# Mutating an antibody Fv against universal stress protein

The target is universal stress protein: MLYQHILVPIDGSETSMVAMKEAIKLGKVLNSKITVVQVMALDPFIADVYVKTGQTNELIERTRTYLLDILEKAKQEFANEGITVETKLLEGFVVHEEIIQAAQDLNADLIVMGSHGRTGVRKLVLGSVAQKVLGESHIPVLIVR

The starting Fv, numbered sequentially along each chain: VH: QVQLQESGPGLVKPSETLSLTCTVSGFSVSQYYIHWVRQAPGKGLEWLGVIGYSGYAYYNTPFTSRLTISVDTSKNQFSLKLSSVTAADTAVYYCARRSNGSFDHWGQGTLVTVSS VL: EIVLTQSPDFQSVTPKEKVTITCRASQSMYQTKHWYQQKPDQSPKLLIKHTSELASGIPSRFSGSGSGTDFTLTINSLEAEDAATYYCQQYVFMFYTFGQGTKLEIK

A model of the two together, with the target as the first chain:
Amino acid sequence: MLYQHILVPIDGSETSMVAMKEAIKLGKVLNSKITVVQVMALDPFIADVYVKTGQTNELIERTRTYLLDILEKAKQEFANEGITVETKLLEGFVVHEEIIQAAQDLNADLIVMGSHGRTGVRKLVLGSVAQKVLGESHIPVLIVR
Amino acid sequence: QVQLQESGPGLVKPSETLSLTCTVSGFSVSQYYIHWVRQAPGKGLEWLGVIGYSGYAYYNTPFTSRLTISVDTSKNQFSLKLSSVTAADTAVYYCARRSNGSFDHWGQGTLVTVSS
Amino acid sequence: EIVLTQSPDFQSVTPKEKVTITCRASQSMYQTKHWYQQKPDQSPKLLIKHTSELASGIPSRFSGSGSGTDFTLTINSLEAEDAATYYCQQYVFMFYTFGQGTKLEIK
């Protein structure tokens, strides 16, 4: 069974970049479609305040611009390896739920992600997002360290 | 096969609480956000609020004091309650499924009239 | 608060003509727009997602484009069944806003 559509969640961390490099290797060998996703997850109470006042959405828009820049850099890294990818910014309240929903909506058959995110400072085997994706995913998950 | 169906009383008296249910099938309630949208007769669509996978609900600002959205996963049902209704709350009420940022499936809608 | 203003509010159109509907956001925000079609006495139906991507089962005569504050829905070669009201939509983080709608009628 070949992996035809690989979902690659990133957050700009070193482990997400290592995961991207593994997805490049897999995409070259398997000729897979690749979609790279980044989740913007904000505290719901903070998000409500900013949405209510459209002219003070500056923090949300700066965050969005920052995350879109991460996605564009990832798109360029795949392009440098001869692979054209789709990128998507996902918005929601809970990171792992958006990853799992994106995999389902996009009909992905593999998730490739890093073992830790930006705040992986504890000596755990897996960060909390990776643990939750593994626990809730109905498709294979490749964790890269 | 994805279906959403709104139901509830067609007539509600002013100052009372409007109460609706949205019964879903063909997908897992734990994997999708459900939104409520209403449409006053002859008017446009108005977004009311959303409930997520874990039961957290968030409301359009004008409704934060009057609106409650909830989920009963054992019944595959979402509920909407709007308190202290007036004639301005007369509308067709829809529930809709969010997928990848858009509303890809909508219920049929149910008309609620607020009248004495 | 973000307001989406559609233009025109109403248009009487002839079959086979090209029709363009505009949606203008009150602020320039990085956001895509979704478009919905609502025929009389029916629920809205998703037409265009993410500014330019056709939803499943939507005829290729429909297209969307735009950026910044200005977005358009285009119907190339209008058909009689396209008589409906069209709504643009955007969201900021999980909070949604609809335009006021554009009603198209067949002459």
């Amino acid at each position: 069974m070949l992996y035809q559509h690989i979902l690659v969640p990133i957050d700009g961390s070193e482990t997400s970049m290592v995961a991207m490099k593994e997805a490049i290797k897999l995409g070259k060998v398997l000729n897979s479609k690749i979609t790279v996703v980044q989740v913007m997850a904000l505290d719901p109470f903070i998000a409500d305040v900013y949405v209510k006042t459209g002219q003070t959405n500056e923090l949300i828009e700066r965050t969005r611009t920052y995350l879109l820049d991460i996605l564009e850099k990832a798109k360029q890294e795949f392009a440098n390896e001869g692979i054209t990818v789709e990128t998507k910014l996902l918005e929601g309240f809970v990171v792992h739920e958006e990853i799992i929903q994106a995999a389902q909506d996009l009909n992905a058959d593999l998730i490739v992600m890093g073992s830790h995110g930006r705040t992986g400072v504890r000596k755990l085997v897996l960060g909390s997002v990776a643990q939750k994706v593994l626990g809730e995913s109905h498709i294979p998950v490749l964790i890269v360290r | 096969q994805v279906q959403l169906q709104e139901s509830g009383p067609g007539l509600v008296k002013p100052s009372e609480t409007l109460s609706l249910t949205c019964t879903v099938s063909g997908f897992s309630v734990s994997q999708y956000y459900i939104h409520w949208v209403r449409q006053a007769p002859g008017k446009g669509l108005e977004w009311l609020g959303v409930i997520g996978y874990s039961g957290y609900a968030y409301y359009n600002t004008p409704f934060t004091s009057r609106l409650t959205i909830s989920v009963d996963t054992s019944k595959n049902q979402f509920s909407l309650k709007l308190s202290s209704v007036t004639a301005a709350d007369t509308a067709v009420y829809y529930c809709a499924r969010r997928s990848n940022g858009s509303f890809d499936h909508w219920g049929q809608g149910t008309l609620v009239t607020v009248s004495s | 608060e973000i307001v989406l203003t559609q233009s025109p509010d109403f248009q009487s159109v002839t079959p086979k003509e090209k029709v363009t509907i505009t949606c203008r956001a009150s602020q320039s925000m990085y956001q895509t727009k979704h478009w919905y079609q609502q025929k009389p006495d029916q629920s809205p139906k998703l037409l265009i997602k993410h500014t330019s991507e056709l939803a499943s089962g939507i005829p290729s005569r429909f297209s969307g484009s735009g950026s910044g504050t200005d977005f358009t829905l285009t119907i190339n070669s209008l058909e009689a069944e396209d008589a409906a009201t069209y709504y643009c939509q955007q969201y900021v983080f999980m909070f949604y806003t609809f335009g006021q709608g554009t009603k198209l009628e067949i002459k």

All structures and binding effects here are computed rather than measured.

1. The first variant combines heavy-chain Y32V, Y58M and R98S. Tyr32 hydrogen-bonds to target Gln104 and Asp105, Tyr58 rests against target Pro44 and Phe93, and Arg98 bonds to target Glu91, Glu98 and Gln101. Modeling suggests a large loss of affinity against the starting design, our first reference. No reliable pose emerges. Lost polar bonds may contribute, but no single mutation can be blamed.

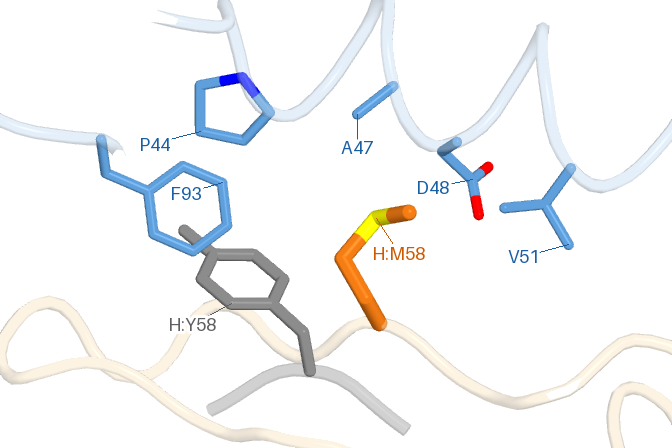
Heavy-chain Y58M near target Pro44 and Phe93, with the old side chain gray, the new one orange and target residues blue. Dashes in these pictures mark polar contacts in a single prediction; the text counts only contacts that most of the models share.

2. Light-chain M94A trims a methionine lying against target Gly92 and Phe93. The variant shows reduced predicted binding. Its pose is uncertain, but alanine is probably too short to cover this patch.

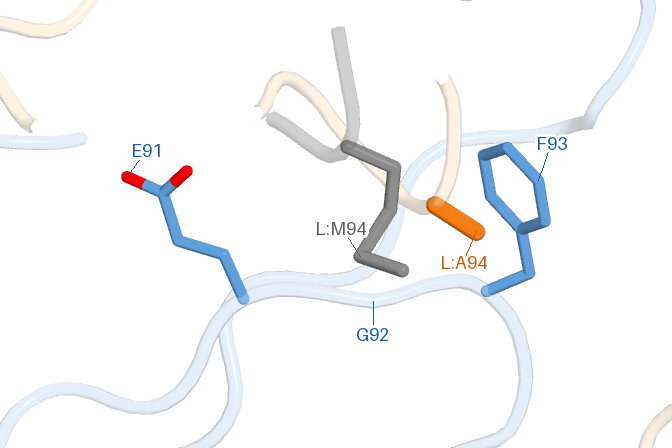
Light-chain M94A beside target Gly92 and Phe93.

3. Let's talk about heavy-chain Y32E and Y58M with light-chain F93E. Both tyrosines from variant 1 go, along with a ring touching target Met40, Ala41, Leu42 and Phe93. The combination is predicted to hurt binding badly. It cannot be placed confidently, and two new negative charges may suit this acidic surface poorly.

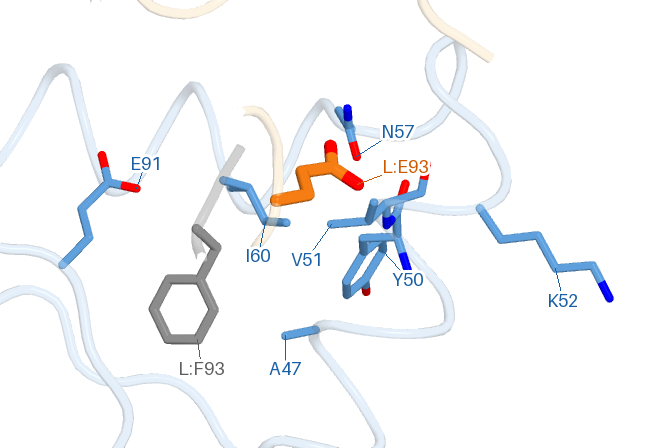
Light-chain F93E, overlaid on the reference pose, near target Val51 and Glu91.

4. Light-chain F93Y adds a hydroxyl to that same ring beside target Met40 and Leu42. Predicted binding after the mutation: greatly improved, making this the reference. Tyr93 hydrogen-bonds to the backbone of target Met40, Leu42 and Gly92, likely anchoring the loop while keeping aromatic packing. The pose also shifts: heavy-chain Tyr33 meets target Glu98 and Gln101, while heavy-chain Arg98 loses its salt bridge to target Glu98.

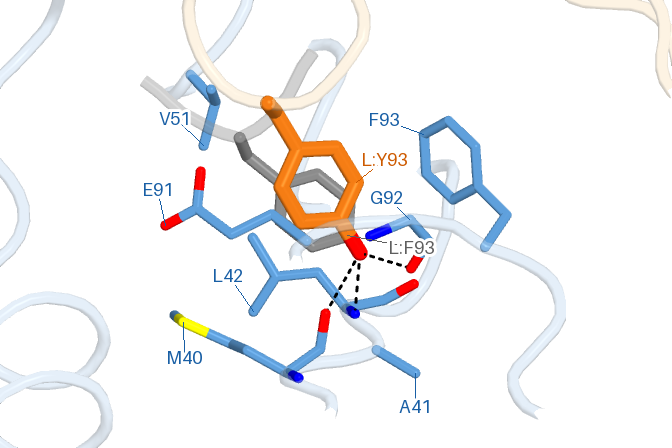
Light-chain F93Y among target Met40, Leu42 and Gly92.

5. Light-chain V92L lengthens a side chain touching target Val51. The variant roughly keeps its predicted affinity, and the reference stays. Leucine finds no stable contact, suggesting that the valine's packing contributes little.

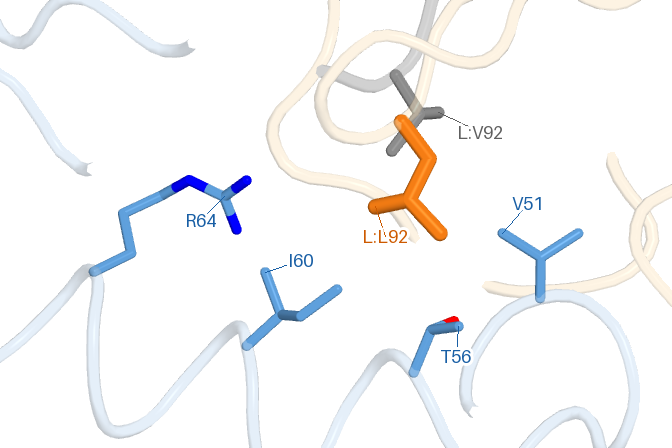
Light-chain V92L near target Val51 and Thr56.

6. Heavy-chain Y53P replaces a tyrosine that lies against target Glu97 and Glu136 and bonds to the former through its backbone. It renders the binder less potent in the model. Proline still touches target Glu97 but loses the hydrogen bond, perhaps because it lacks a backbone NH and constrains the loop.

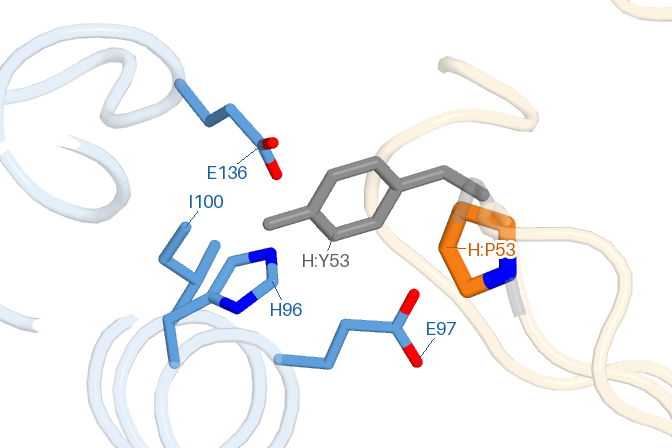
Heavy-chain Y53P near target Glu97 and Glu136.

7. Heavy-chain Y58S removes a tyrosine that now hydrogen-bonds to target Asp48 and contacts target Lys52 and Phe93. Modeling suggests a steep drop in affinity. Serine only grazes target Asp48 and Phe93, and the binder shifts, probably because so small a residue cannot span them.

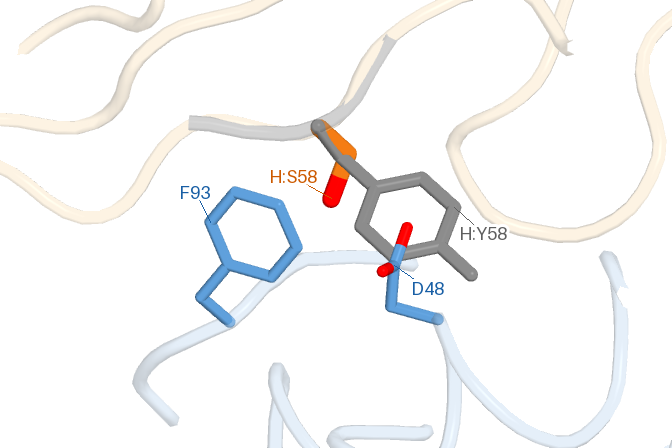
Heavy-chain Y58S near target Asp48 and Phe93, with the reference overlaid on the new pose.

8. Heavy-chain Y32R and Y53L come with light-chain F95L. The old rings touch target Gln104, Glu97/Glu136 and Val51/Lys52, respectively. The variant shows much weaker computed binding. Heavy-chain Arg32 gains a salt bridge to target Asp105, but the leucines no longer reach target Glu136 and Lys52. The lost packing may outweigh the new charge pair.

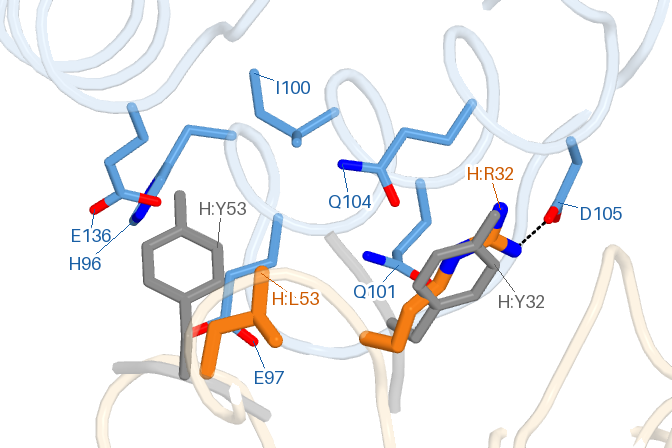
Heavy-chain Y53L and Y32R near target Glu97, Gln104, Asp105 and Glu136.

9. Consider heavy-chain S54Q, at a serine that holds target Glu97 through both backbone and side chain. It is expected to hurt binding severely. There is no dependable pose to inspect, though glutamine may be too long for such close hydrogen bonding.

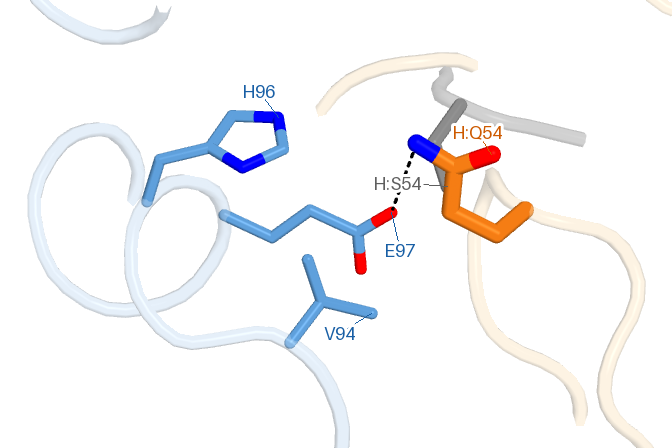
Heavy-chain S54Q beside target Val94, His96 and Glu97.

10. Next come heavy-chain Y33T, Y53R and N100L. Tyr33 engages target Glu97, Glu98 and Gln101, Tyr53 touches target Glu97 and Glu136, and Asn100 bonds to target Lys88 and Asp105. Modeled binding afterward: sharply reduced. Arginine forms a salt bridge with target Glu136, but threonine merely brushes target Gln101 and leucine cannot bond to target Lys88. Those losses plausibly dominate.

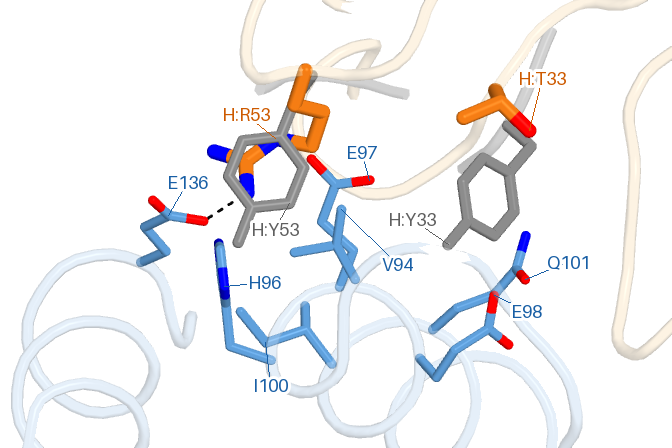
Heavy-chain Y53R and Y33T near target Glu97, Glu98, Gln101 and Glu136.

11. Heavy-chain Y33N changes only the tyrosine spanning target Glu97, Glu98 and Gln101. The variant loses a great deal of predicted affinity. Asparagine bonds to target Gln101 but reaches neither glutamate, suggesting that polarity cannot replace the ring's length and surface.

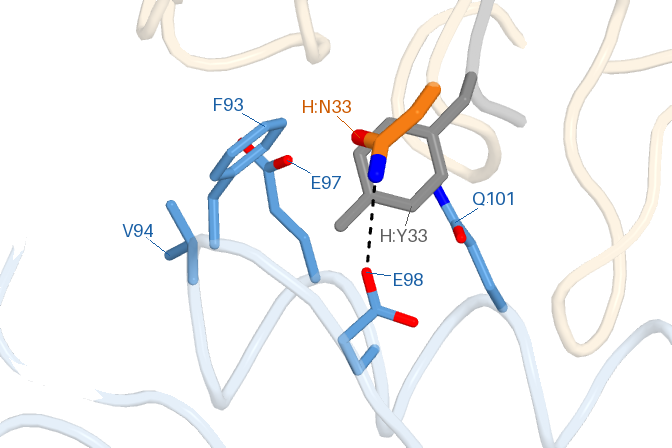
Heavy-chain Y33N near target Glu97, Glu98 and Gln101.

12. Heavy-chain Y53N, Y58H and Y59F replace three tyrosines. The first touches target Glu97 and Glu136, the second target Asp48, Lys52 and Phe93, and the third bonds through its backbone to target Lys52. Together they render the binder far less potent in the prediction. In a shifted pose, asparagine makes only faint contact, histidine keeps just target Phe93, and phenylalanine has no lasting partner. The loop's thinner contact likely explains the drop.

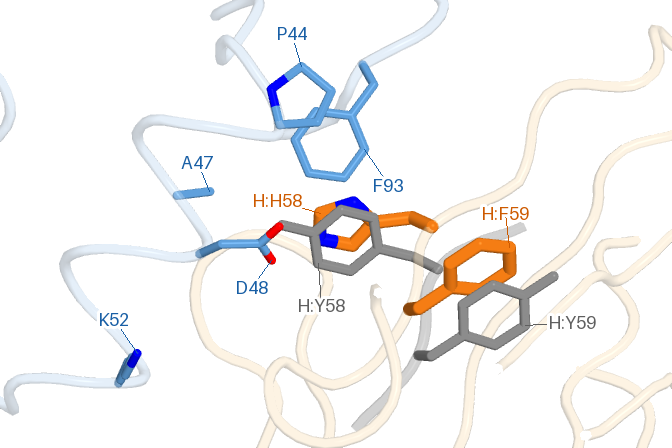
Heavy-chain Y58H and Y59F near target Asp48, Lys52 and Phe93.

13. Heavy-chain N100H swaps the asparagine bonded to target Lys88 and Asp105. Modeling suggests much lower affinity. Histidine keeps the backbone bond to target Asp105 but only leans against target Lys88. The amide's hydrogen bond may matter, although heavy-chain Tyr53 also loses its bond to target Glu97.

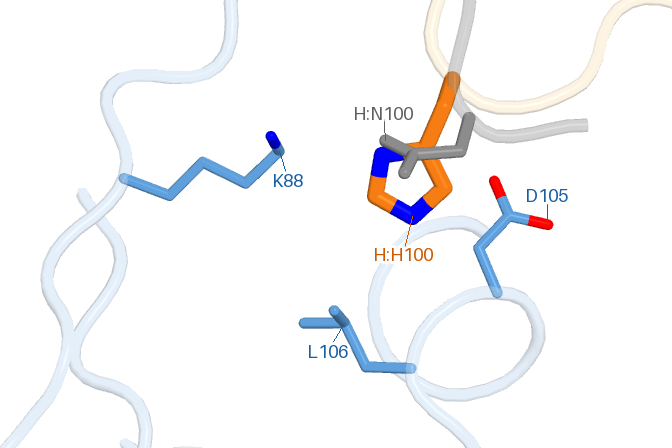
Heavy-chain N100H beside target Lys88 and Asp105.

14. Heavy-chain Y58N puts an amide in place of the ring contacting target Asp48, Lys52 and Phe93. The variant shows greatly reduced binding in the model. Of these partners, asparagine retains only Phe93, and the pose moves. Like serine, it seems to lack the reach.

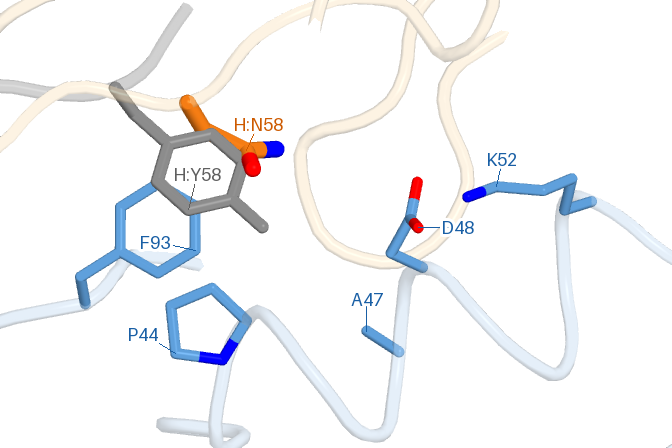
Heavy-chain Y58N near target Asp48, Lys52 and Phe93.

15. Let's talk about heavy-chain S99K and G101Q with light-chain V92L. Ser99 grazes target Asp105, Gly101 has no consistent contact, and Val92 touches target Val51. The combination is predicted to help binding and becomes the reference. Leucine now contacts target Tyr50 and Val51, lysine skims target Gln104 and Asp105, and glutamine finds no steady partner. Since V92L alone changes little, the heavy-chain mutations probably contribute, perhaps through charge attraction, but the contacts do not settle how.

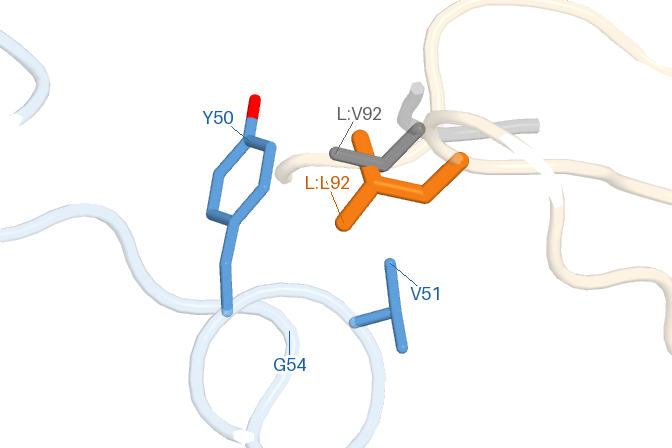
Light-chain V92L beside target Tyr50, Val51 and Gly54.

16. Heavy-chain Y32R, Y56F and Y58F alter tyrosines touching target Gln104, Phe93/Val94 and Asp48/Phe93, respectively. Computed binding after these mutations: far weaker. Arginine again pairs with target Asp105, heavy-chain Phe56 trades target Val94 for Pro44, and heavy-chain Phe58 cannot hydrogen-bond to target Asp48. The missing hydroxyls may matter, but their effect is not isolated.

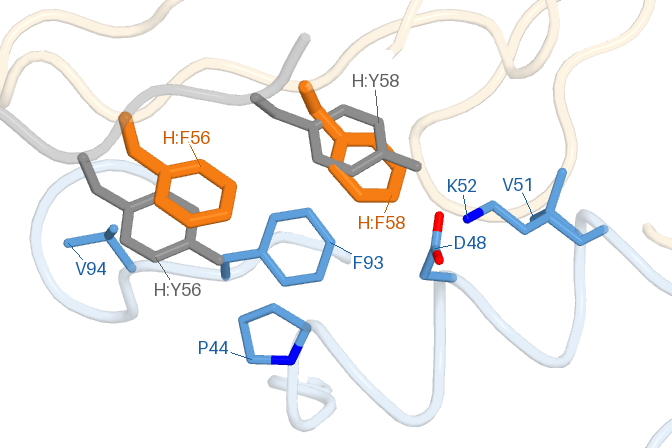
Heavy-chain Y58F and Y56F near target Pro44, Asp48, Phe93 and Val94.

17. Heavy-chain Y56R replaces the ring resting on target Phe93 and Val94. The variant loses predicted affinity. Arginine keeps only target Val94, and nearby bonds to target Glu97 and Asp48 disappear. An aromatic ring probably suits this hydrophobic patch better than a flexible, charged chain.

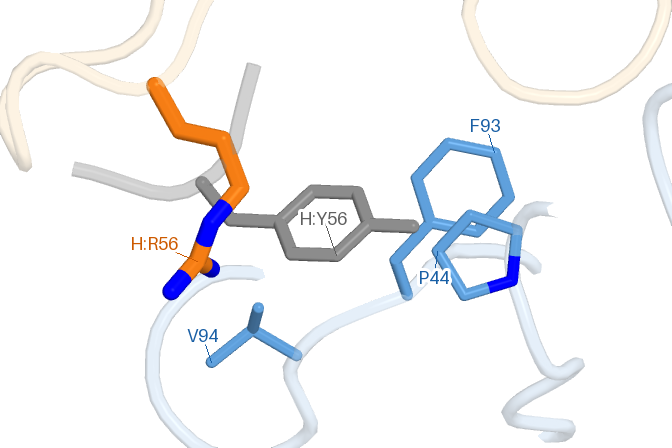
Heavy-chain Y56R near target Pro44, Phe93 and Val94.

The best design overall is variant 15, predicted to bind far better than the start. It carries light-chain V92L and F93Y with heavy-chain S99K and G101Q: VH: QVQLQESGPGLVKPSETLSLTCTVSGFSVSQYYIHWVRQAPGKGLEWLGVIGYSGYAYYNTPFTSRLTISVDTSKNQFSLKLSSVTAADTAVYYCARRKNQSFDHWGQGTLVTVSS VL: EIVLTQSPDFQSVTPKEKVTITCRASQSMYQTKHWYQQKPDQSPKLLIKHTSELASGIPSRFSGSGSGTDFTLTINSLEAEDAATYYCQQYLYMFYTFGQGTKLEIK

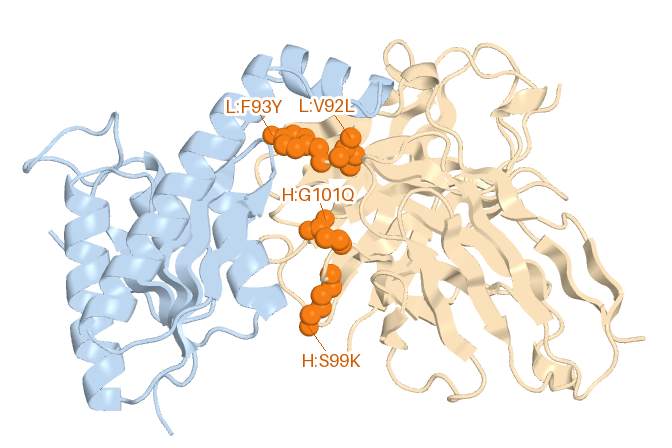
The final complex, with the target pale blue, the binder pale orange and side chains that differ from the start as orange spheres.

What does this target want? In the light chain, the predictions favor tyrosine at 93, whose ring packs while it hydrogen-bonds to the backbone of target Met40, Leu42 and Gly92. Methionine is preferred to alanine at light-chain 94, and either valine or leucine fits at 92.

In the heavy chain, they favor tyrosines at 33 and 53 around target Glu97, at 56 over target Phe93 and Val94, and at 58 reaching target Asp48. Compact hydrogen-bonding residues complete the interface: heavy-chain Ser54 for target Glu97, and heavy-chain Asn100 for target Lys88 and Asp105. Heavy-chain 99 and 101 have room for longer polar side chains.

The predictions argue against shrinking those tyrosines, enlarging heavy-chain Ser54 or Asn100, or trading ring contacts for salt bridges. Every variant that restores the bridge from heavy-chain Arg98 to target Glu98 fares far worse in the model, so an added charge pair is, by itself, a poor guide to a better design.